# Mutating an antibody against a Caryophanon DUF2187 protein

The target is a DUF2187 domain-containing protein from Caryophanon, or possibly one domain of it: MVKAAVGDHITFTRFNLDLAGTVQKLYDNSVLVELTEDSFKLVMHEIPNEMTVVNHRNYKIVEQMDKAV

The starting binder is an antibody Fv: VH: QVQLVESGGGLVQPGRSLRLSCAASGFTYNIYTLFAWVRQAPGKGLEWVGAILYRLDFTYKAEWAKGRVTISKDTSKNQVVLTMTNMDPVDTATYYCASIGTYSGGYAYFAYWGQGTLVTVSS VL: DIQMTQSPSSLSASVGDRVTITCRASQGIDISVAWYQQKPGKAPKLLIYGASKLQSGVPSRFSGSGSGTDFTLTISSLQPEDFATYYCQNGRGRKIREITFGGGTKVEIK

Predicted complex (target, then binder):
């Protein structure tokens, strides 16, 4: 299993919505992600702020050519 | 049952550092539990200083506070700590600790406030 | 940052009057508004959250409305204990780095 690193862009599904964000911190079993503005607009009624936690099993790392980490 | 108590206020000389503590009791901690510092200069309005997502150990700071403010925690005592460097007379204010109460629909509101601690910065 | 412009800065009213205080956000914040009451020497007290939801223990004469950028706090029949300064707050979570309060409205009894 490839874990994300700080600064990676990830996607995941929550509340039956496709969400995206940037990894801010790693924990043993999960990452702290800052949702994109568009993703947070979709879920701002469910969570108090733009930060949430996603288990390593529940996200995909977004790959881009020539992206620096 | 929920209680927030600030401590560490008083007279501070210009150029010195401030250290305030917020003792929290009666809280149920989840990943969204947030403690904030809000200050109010005499006769002025409320000004947000910064906050910490307690369990996540992730901090936010107002733009004016970056470089001067550190928000940390003492998990052994369930306390939040505000450290602020290079104090100036304009920083004279009552400093409040506040926390998110009930959230329904995902909005952050401060339902719980401490009594505040006065910090006076003068020679 | 999202600026919260509150008006009026002060007002005088009589017991029994209907009092309306407004707050305008510099950009859309949906219903992410809270209202606080603060009496001299005391901490702020949450009155309204989610633009219109009444906090537990707050008298029903307080109400909130609005969505988007324009929000209103109304006191339907002013009481002597409502003598205070009122603040709105941007509560949008994405902008927690940009939590901002309105400048306050001081309500004085004639």
């Amino acid at each position: 299993m490839v874990k994300a690193a700080v600064g990676d862009h990830i996607t995941f599904t929550r509340f039956n919505l496709d969400l995206a964000g940037t990894v801010q911190k790693l924990y043993d079993n999960s990452v702290l992600v800052e949702l994109t503005e568009d993703s947070f607009k979709l879920v701002m009624h469910e969570i108090p702020n733009e930060m949430t936690v996603v288990n390593h099993r529940n996200y995909k790392i977004v790959e881009q050519m020539d992206k620096a980490v | 049952q929920v209680q927030l108590v600030e401590s560490g206020g008083g007279l501070v000389q210009p150029g010195r550092s401030l250290r305030l503590s917020c003792a929290a009791s009666g809280f149920t901690y989840n990943i969204y539990t947030l403690f904030a510092w809000v200050r109010q200069a005499p006769g002025k309005g409320l000004e947000w200083v910064g906050a910490i997502l307690y369990r996540l150990d992730f901090t936010y700071k107002a733009e004016w506070a970056k470089g001067r403010v550190t928000i940390s925690k003492d998990t052994s005592k369930n306390q939040v700590v505000l450290t602020m460097t290079n104090m100036d007379p304009v920083d004279t204010a009552t400093y409040y600790c506040a926390s998110i109460g009930t959230y329904s629909g995902g909005y952050a509101y401060f339902a719980y406030w401490g009594q505040g601690t006065l910090v006076t910065v003068s020679s | 940052d999202i600026q919260m412009t509150q008006s009026p800065s002060s007002l005088s009213a009589s017991v029994g009057d209907r009092v309306t205080i407004t707050c305008r956000a510099s950009q859309g914040i949906d219903i992410s508004v809270a209202w606080y009451q603060q009496k001299p020497g005391k901490a702020p007290k949450l009155l309204i959250y989610g633009a219109s939801k009444l906090q537990s223990g707050v008298p029903s004469r307080f109400s909130g409305s609005g969505s988007g950028t324009d929000f209103t706090l109304t006191i339907s029949s002013l009481q002597p204990e409502d003598f205070a300064t009122y603040y709105c707050q941007n509560g949008r979570g994405r902008k927690i780095r940009e939590i901002t309060f309105g400048g306050g409205t001081k309500v004085e009894i004639k």

Residues are numbered sequentially along each chain, not by an antibody convention. All structures and effects on binding are a prediction model's presumably reasonable guesses, and none is measured.

The target site combines strands bearing K25, Y27, E34, M51 and V53, helical residues including E37, F40, M44 and H45, and a loop from I47 to E50. Heavy CDR-H2 lies against the strands, CDR-H1 meets the loop, and arginines of light CDR-L3 face the glutamates.

## 1. Heavy L53→S

Heavy L53, in CDR-H2, rests against target M51. The serine mutant is predicted to bind worse, so leucine stays. The model cannot place this mutant reliably, but a small polar side chain probably covers the methionine poorly.

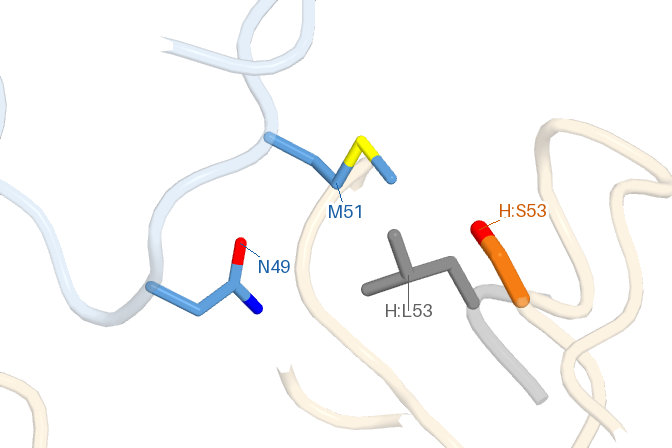
Heavy L53→S near target N49 and M51, with the old side chain gray, the new one orange and target residues blue. These views use one predicted model apiece and draw its polar contacts as dashes; a bond that most other predictions lack is treated as absent in the text.

## 2. Heavy L56→I

Heavy L56 touches target Y27 and V53, while its backbone hydrogen-bonds to target K25 and Y27. Isoleucine scores below the starting design and is dropped. No dependable pose emerges. Since size and hydrophobicity hardly change, branching next to the backbone may be the difficulty.

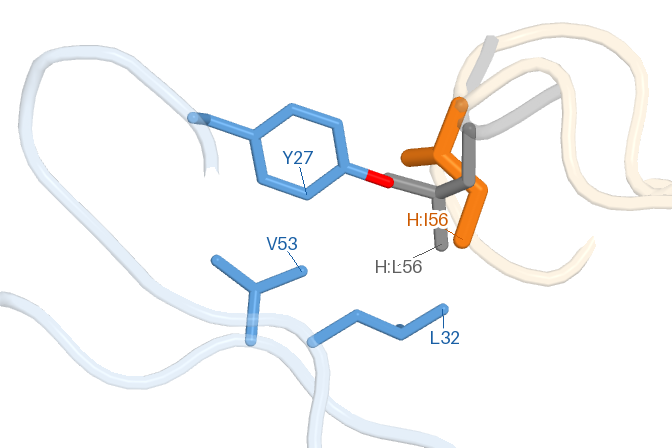
Heavy L56→I with target Y27, L32 and V53.

## 3. Light G93→T

Light G93, in CDR-L3, only grazes target F40, N49 and E50. Threonine is expected to help and joins the best design so far.

It lies against target N49, and neighboring light R94 gains a hydrogen bond to the backbone of target L35. These gains, perhaps with a stiffer loop, seem to outweigh the contacts lost between heavy I31 and target V53 and between light I96 and target N49.

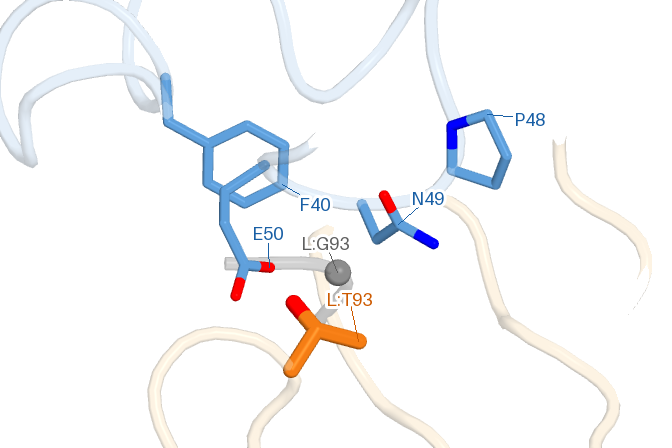
Light G93→T with target F40, P48, N49 and E50.

## 4. Heavy L53→M

Methionine replaces the leucine that meets target M51. This mutant is superior by the score and is carried forward. The partner remains M51, so the benefit may come from a flexible, unbranched side chain fitting the same hydrophobic surface more closely.

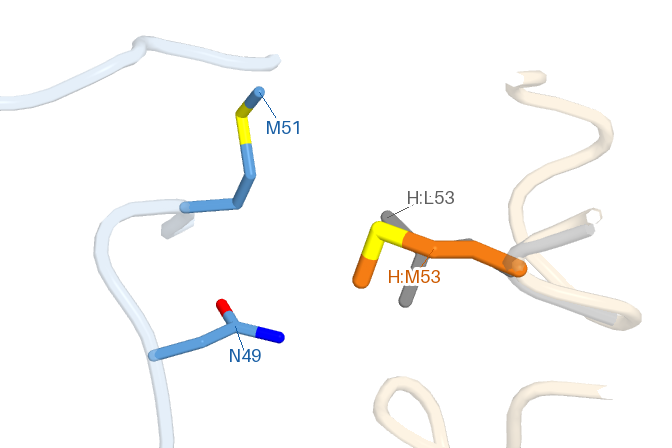
Heavy L53→M beside target N49 and M51.

## 5. Heavy Y32→E

In the best design so far, heavy Y32 of CDR-H1 covers target P48 and N49 and hydrogen-bonds to the backbone of target M51. Glutamate is predicted to bind far worse, and tyrosine stays. Of those contacts, only P48 survives. Losing the ring and partly burying a charge are both plausible costs.

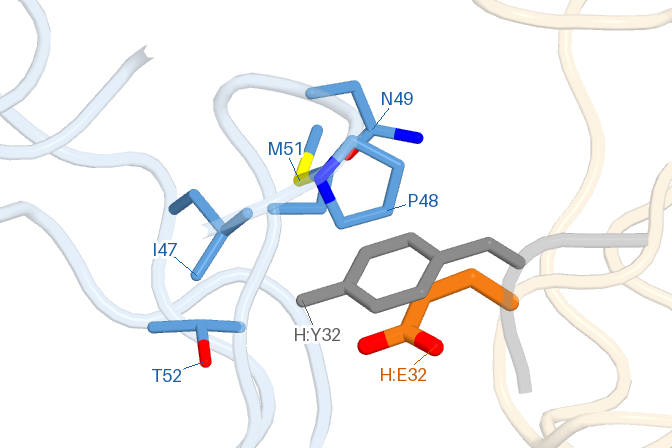
Heavy Y32→E with target P48, N49 and M51.

## 6. Heavy M53→I

Isoleucine takes the place of the methionine touching target M51. It scores far below the best design so far and is discarded. Without a trustworthy pose the reason is tentative, but hydrophobicity alone seems insufficient: unlike leucine and methionine, isoleucine branches at the β-carbon.

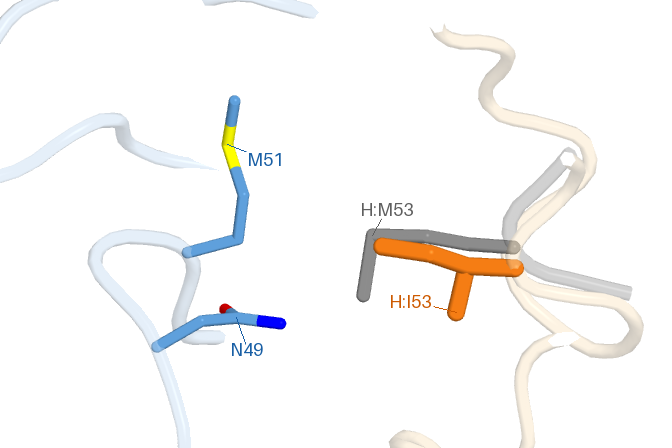
Heavy M53→I beside target N49 and M51.

## 7. Heavy G106→D

Heavy G106, in CDR-H3, brushes target F40 and P48. Aspartate is expected to hurt greatly, so glycine remains. The mutant's placement is uncertain, though a carboxylate would probably be crowded and poorly solvated beside these nonpolar rings.

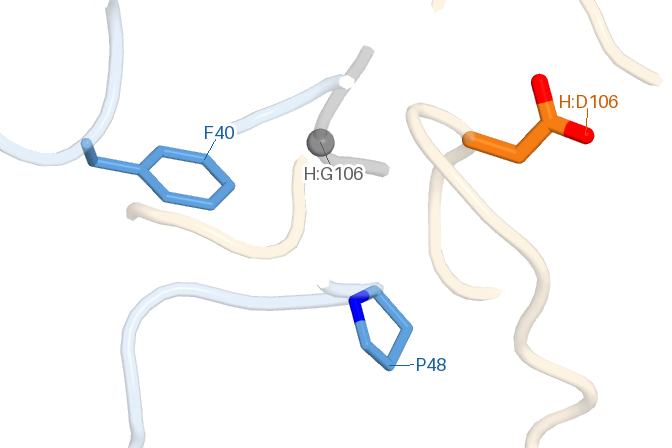
Heavy G106→D, laid onto the earlier design's pose, with target F40 and P48.

## 8. Heavy Y32→H

A smaller aromatic ring replaces the tyrosine that contacts target P48, N49 and M51. Histidine is inferior by the score and is not kept. It preserves the P48 contact and the bond to the M51 backbone but misses N49, suggesting insufficient reach. Light R92 also loses its salt bridge to target E37.

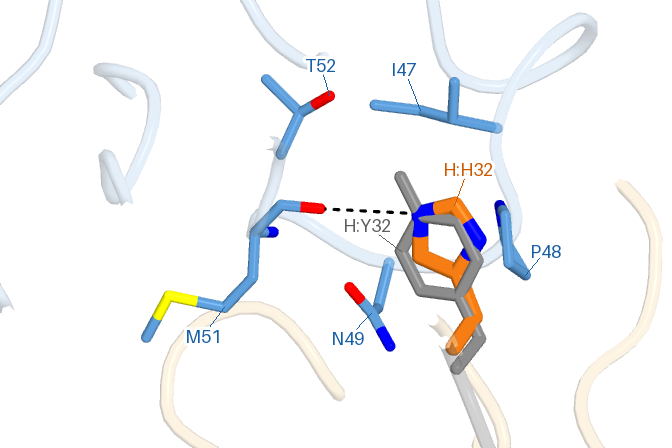
Heavy Y32→H with target P48, N49 and M51.

## 9. Heavy Y32→L

Here the tyrosine over target P48 and N49, bonded to the M51 backbone, becomes aliphatic. Predicted binding is far worse, and tyrosine is retained. No reliable pose is available, but leucine presumably cannot stand in for a flat ring with a polar tip.

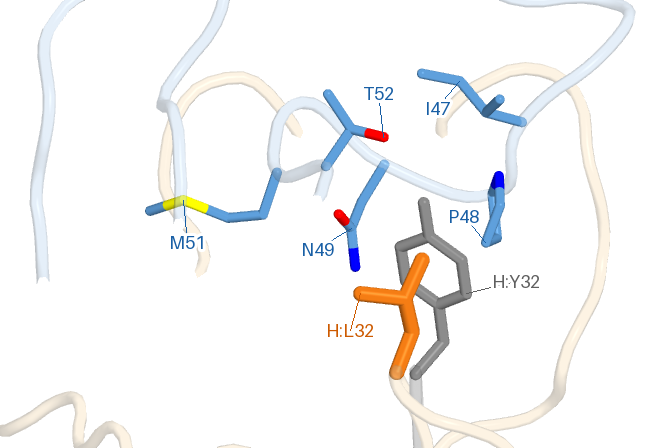
Heavy Y32→L with target P48, N49 and M51.

## 10. Heavy S104→P

Heavy S104, in CDR-H3, hydrogen-bonds to target H45. Proline scores about level with the best design so far, which keeps its serine. The new ring only skims target M44 and H45, and the salt bridge from light R92 to target E37 disappears. Neither lost interaction appears essential, although proline's rigidity could be compensating.

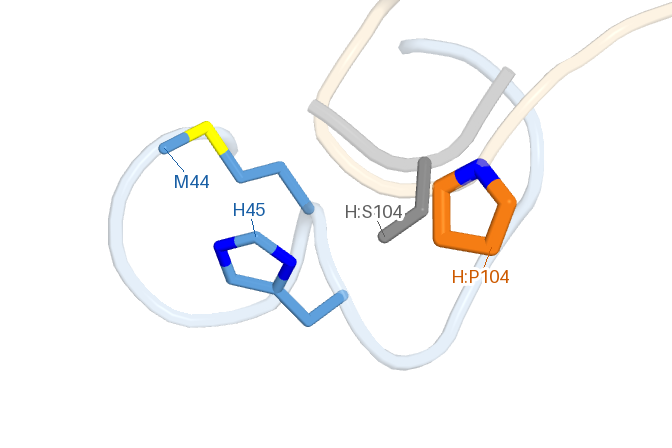
Heavy S104→P beside target M44 and H45.

## 11. Light R94→E

Light R94 forms a salt bridge with target E34. Reversing its charge is expected to hurt severely, so arginine stays.

The glutamate touches target F40 but sits near target E37, probably exchanging attraction for repulsion. Heavy Y32 also changes partners, losing target N49 and the M51 backbone while gaining a hydrogen bond to target T52.

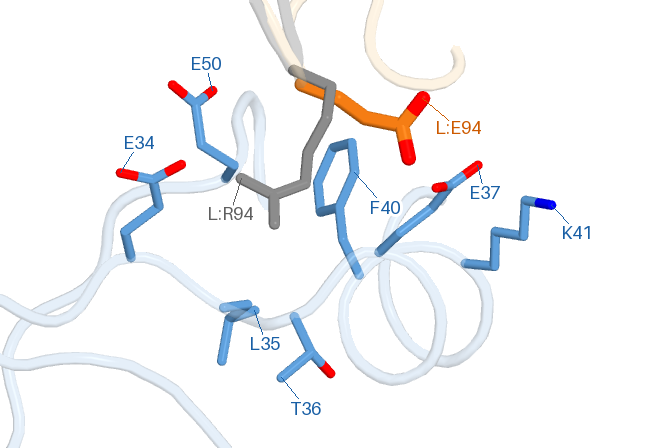
Light R94→E with target E34, E37, F40 and their neighbors.

## 12. Heavy D57→T

Heavy D57, in CDR-H2, holds target K25 through a salt bridge and a backbone hydrogen bond. The threonine mutant is far inferior by the score and is set aside. Its pose is unresolved, but a neutral side chain cannot pair with the lysine's charge, which likely explains the drop.

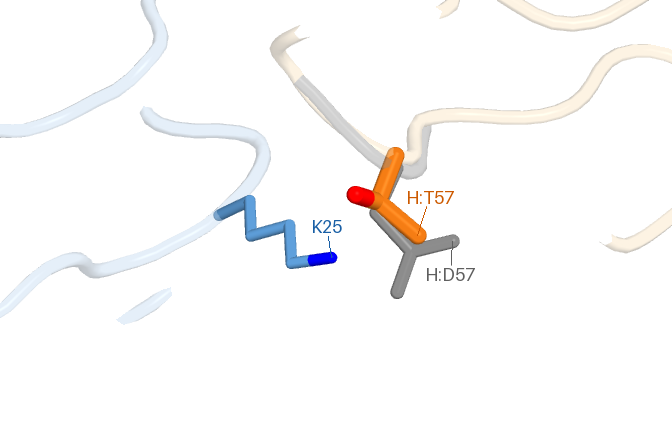
Heavy D57→T beside target K25.

## 13. Heavy Y32→Q

A neutral amide replaces the tyrosine ring at target P48, N49 and M51. The mutant scores far below the best design so far and is rejected.

Glutamine still touches P48 and bonds to the M51 backbone, and heavy F58 gains contact with target K25. As with histidine, however, N49 is lost. The hydrogen bond apparently cannot substitute for broad aromatic packing.

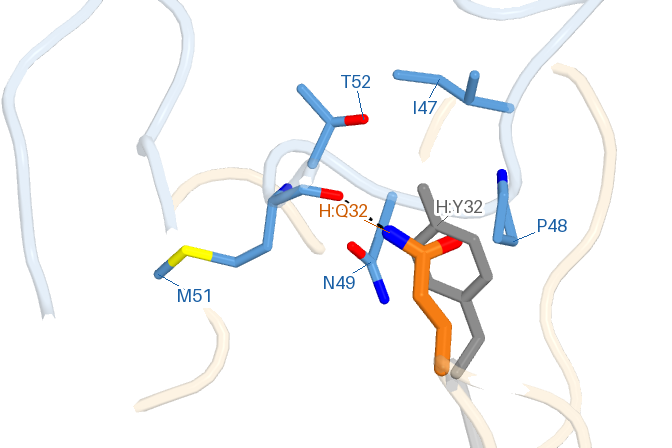
Heavy Y32→Q with target P48, N49 and M51.

## 14. Heavy R55→I + S104→K

Heavy R55, in CDR-H2, has no persistent target partner, while heavy S104 hydrogen-bonds to target H45. Together the mutations are predicted to improve binding, and both are carried forward.

Heavy I55 likewise makes no lasting contact, heavy K104 lies against H45, and light R92 loses its salt bridge to target E37. Lysine's long side chain may add useful packing, but neither mutation is tested alone, so neither can take the credit.

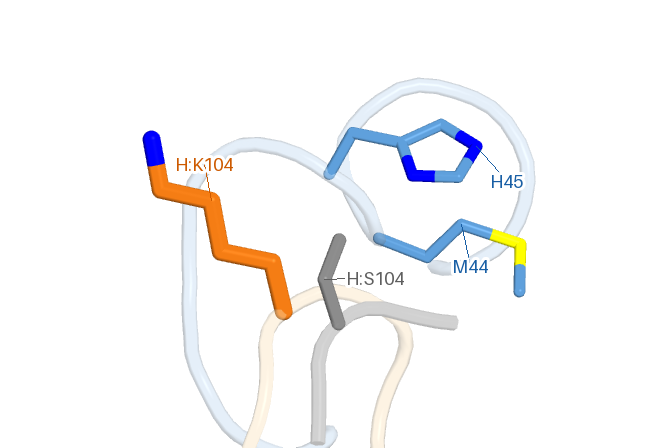
Heavy S104→K beside target M44 and H45.

## 15. Heavy G105→L

Heavy G105 shares a backbone-to-backbone hydrogen bond with target M44. With leucine here, the design is predicted to bind worse, so glycine stays. The bond disappears and the new side chain scarcely reaches M44. Glycine may permit a backbone shape that leucine disfavors.

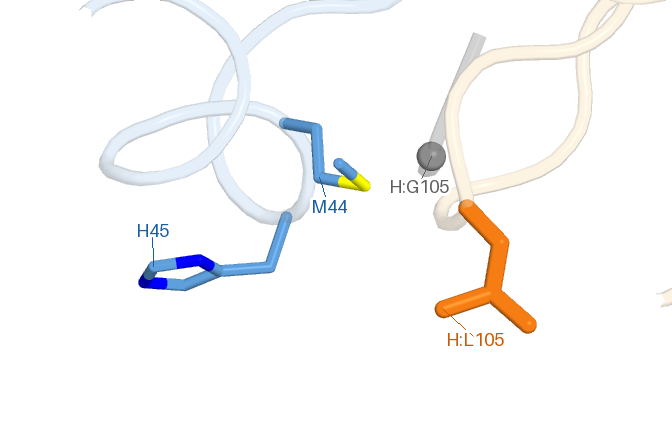
Heavy G105→L beside target M44 and H45.

## 16. Heavy G106→I

Heavy G106 now makes glancing contact with target F40, M44 and P48. Isoleucine is inferior by the score and is dropped.

It settles against F40, and heavy T102 gains a hydrogen bond to the P48 backbone, but heavy G105 loses its bond to M44. Taken with aspartate, this suggests that added bulk here disturbs the loop.

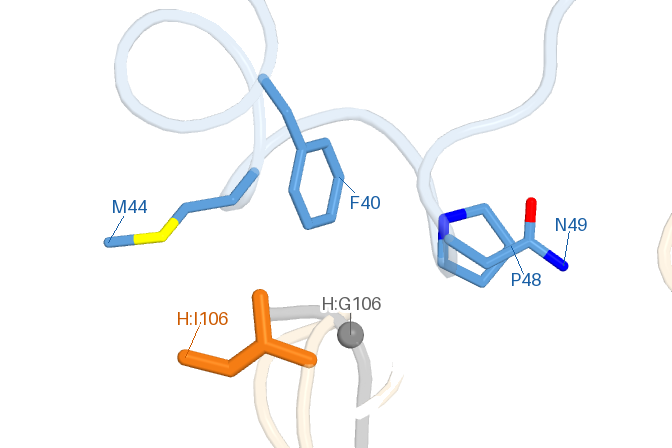
Heavy G106→I with target F40, M44, P48 and N49.

## 17. Heavy I100→L

Heavy I100, in CDR-H3, has no consistent contact with the target. Leucine scores above the best design so far and is adopted.

It makes no steady contact either, yet heavy T102 now touches and hydrogen-bonds to target N49, and the backbones of heavy Y103 and target P48 bond to each other. Heavy Y32 loses its bond to the target M51 backbone. The benefit is probably indirect, through a repositioned CDR-H3.

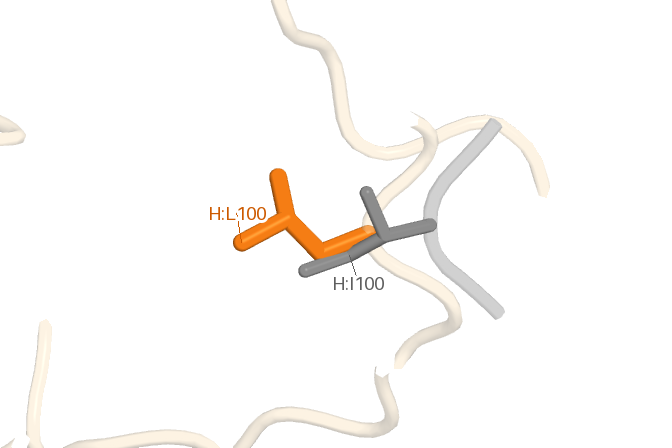
Heavy I100→L, with no target residue near enough to draw.

## The resulting design

The best design overall carries light G93→T and heavy L53→M + R55→I + I100→L + S104→K: VH: QVQLVESGGGLVQPGRSLRLSCAASGFTYNIYTLFAWVRQAPGKGLEWVGAIMYILDFTYKAEWAKGRVTISKDTSKNQVVLTMTNMDPVDTATYYCASLGTYKGGYAYFAYWGQGTLVTVSS VL: DIQMTQSPSSLSASVGDRVTITCRASQGIDISVAWYQQKPGKAPKLLIYGASKLQSGVPSRFSGSGSGTDFTLTISSLQPEDFATYYCQNGRTRKIREITFGGGTKVEIK

It is predicted to bind far better than the starting design, with moderate confidence in the modelled interface.

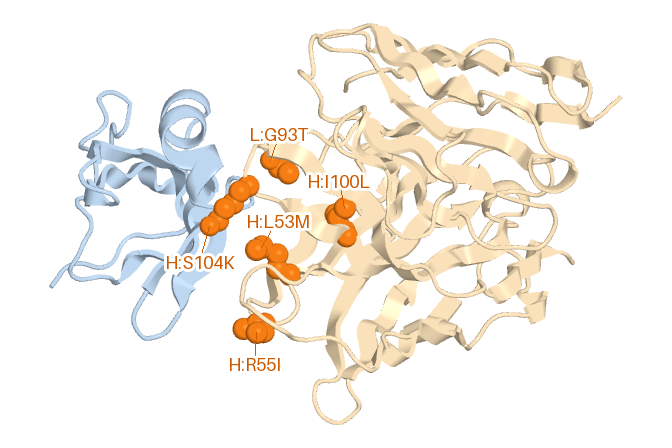
The whole final complex, with the target pale blue, the binder pale orange and the mutated side chains as orange spheres.

## What this target wants

Along the target's strands, the predictions favor hydrophobic cover: heavy M53, F58 and Y60 around target M51, and heavy L56 against target Y27 and V53. Over target P48 and N49 they prefer tyrosine at heavy 32 to every replacement tried, with heavy T102 and light T93 also meeting N49.

They also favor complementary charges. Heavy D57 pairs with target K25, and light R94 and R97 with target E34. Light R92 pairs with target E37 in the final model, though that bridge comes and goes.

In heavy CDR-H3, leucine at 100 and glycines at 105 and 106 appear to support backbone bonding to the target, while 104 tolerates quite different side chains. The predictions argue against serine at heavy 53, isoleucine at heavy 53 or 56, bulk at heavy 105 or 106, removing the charge at heavy 57, and reversing it at light 94.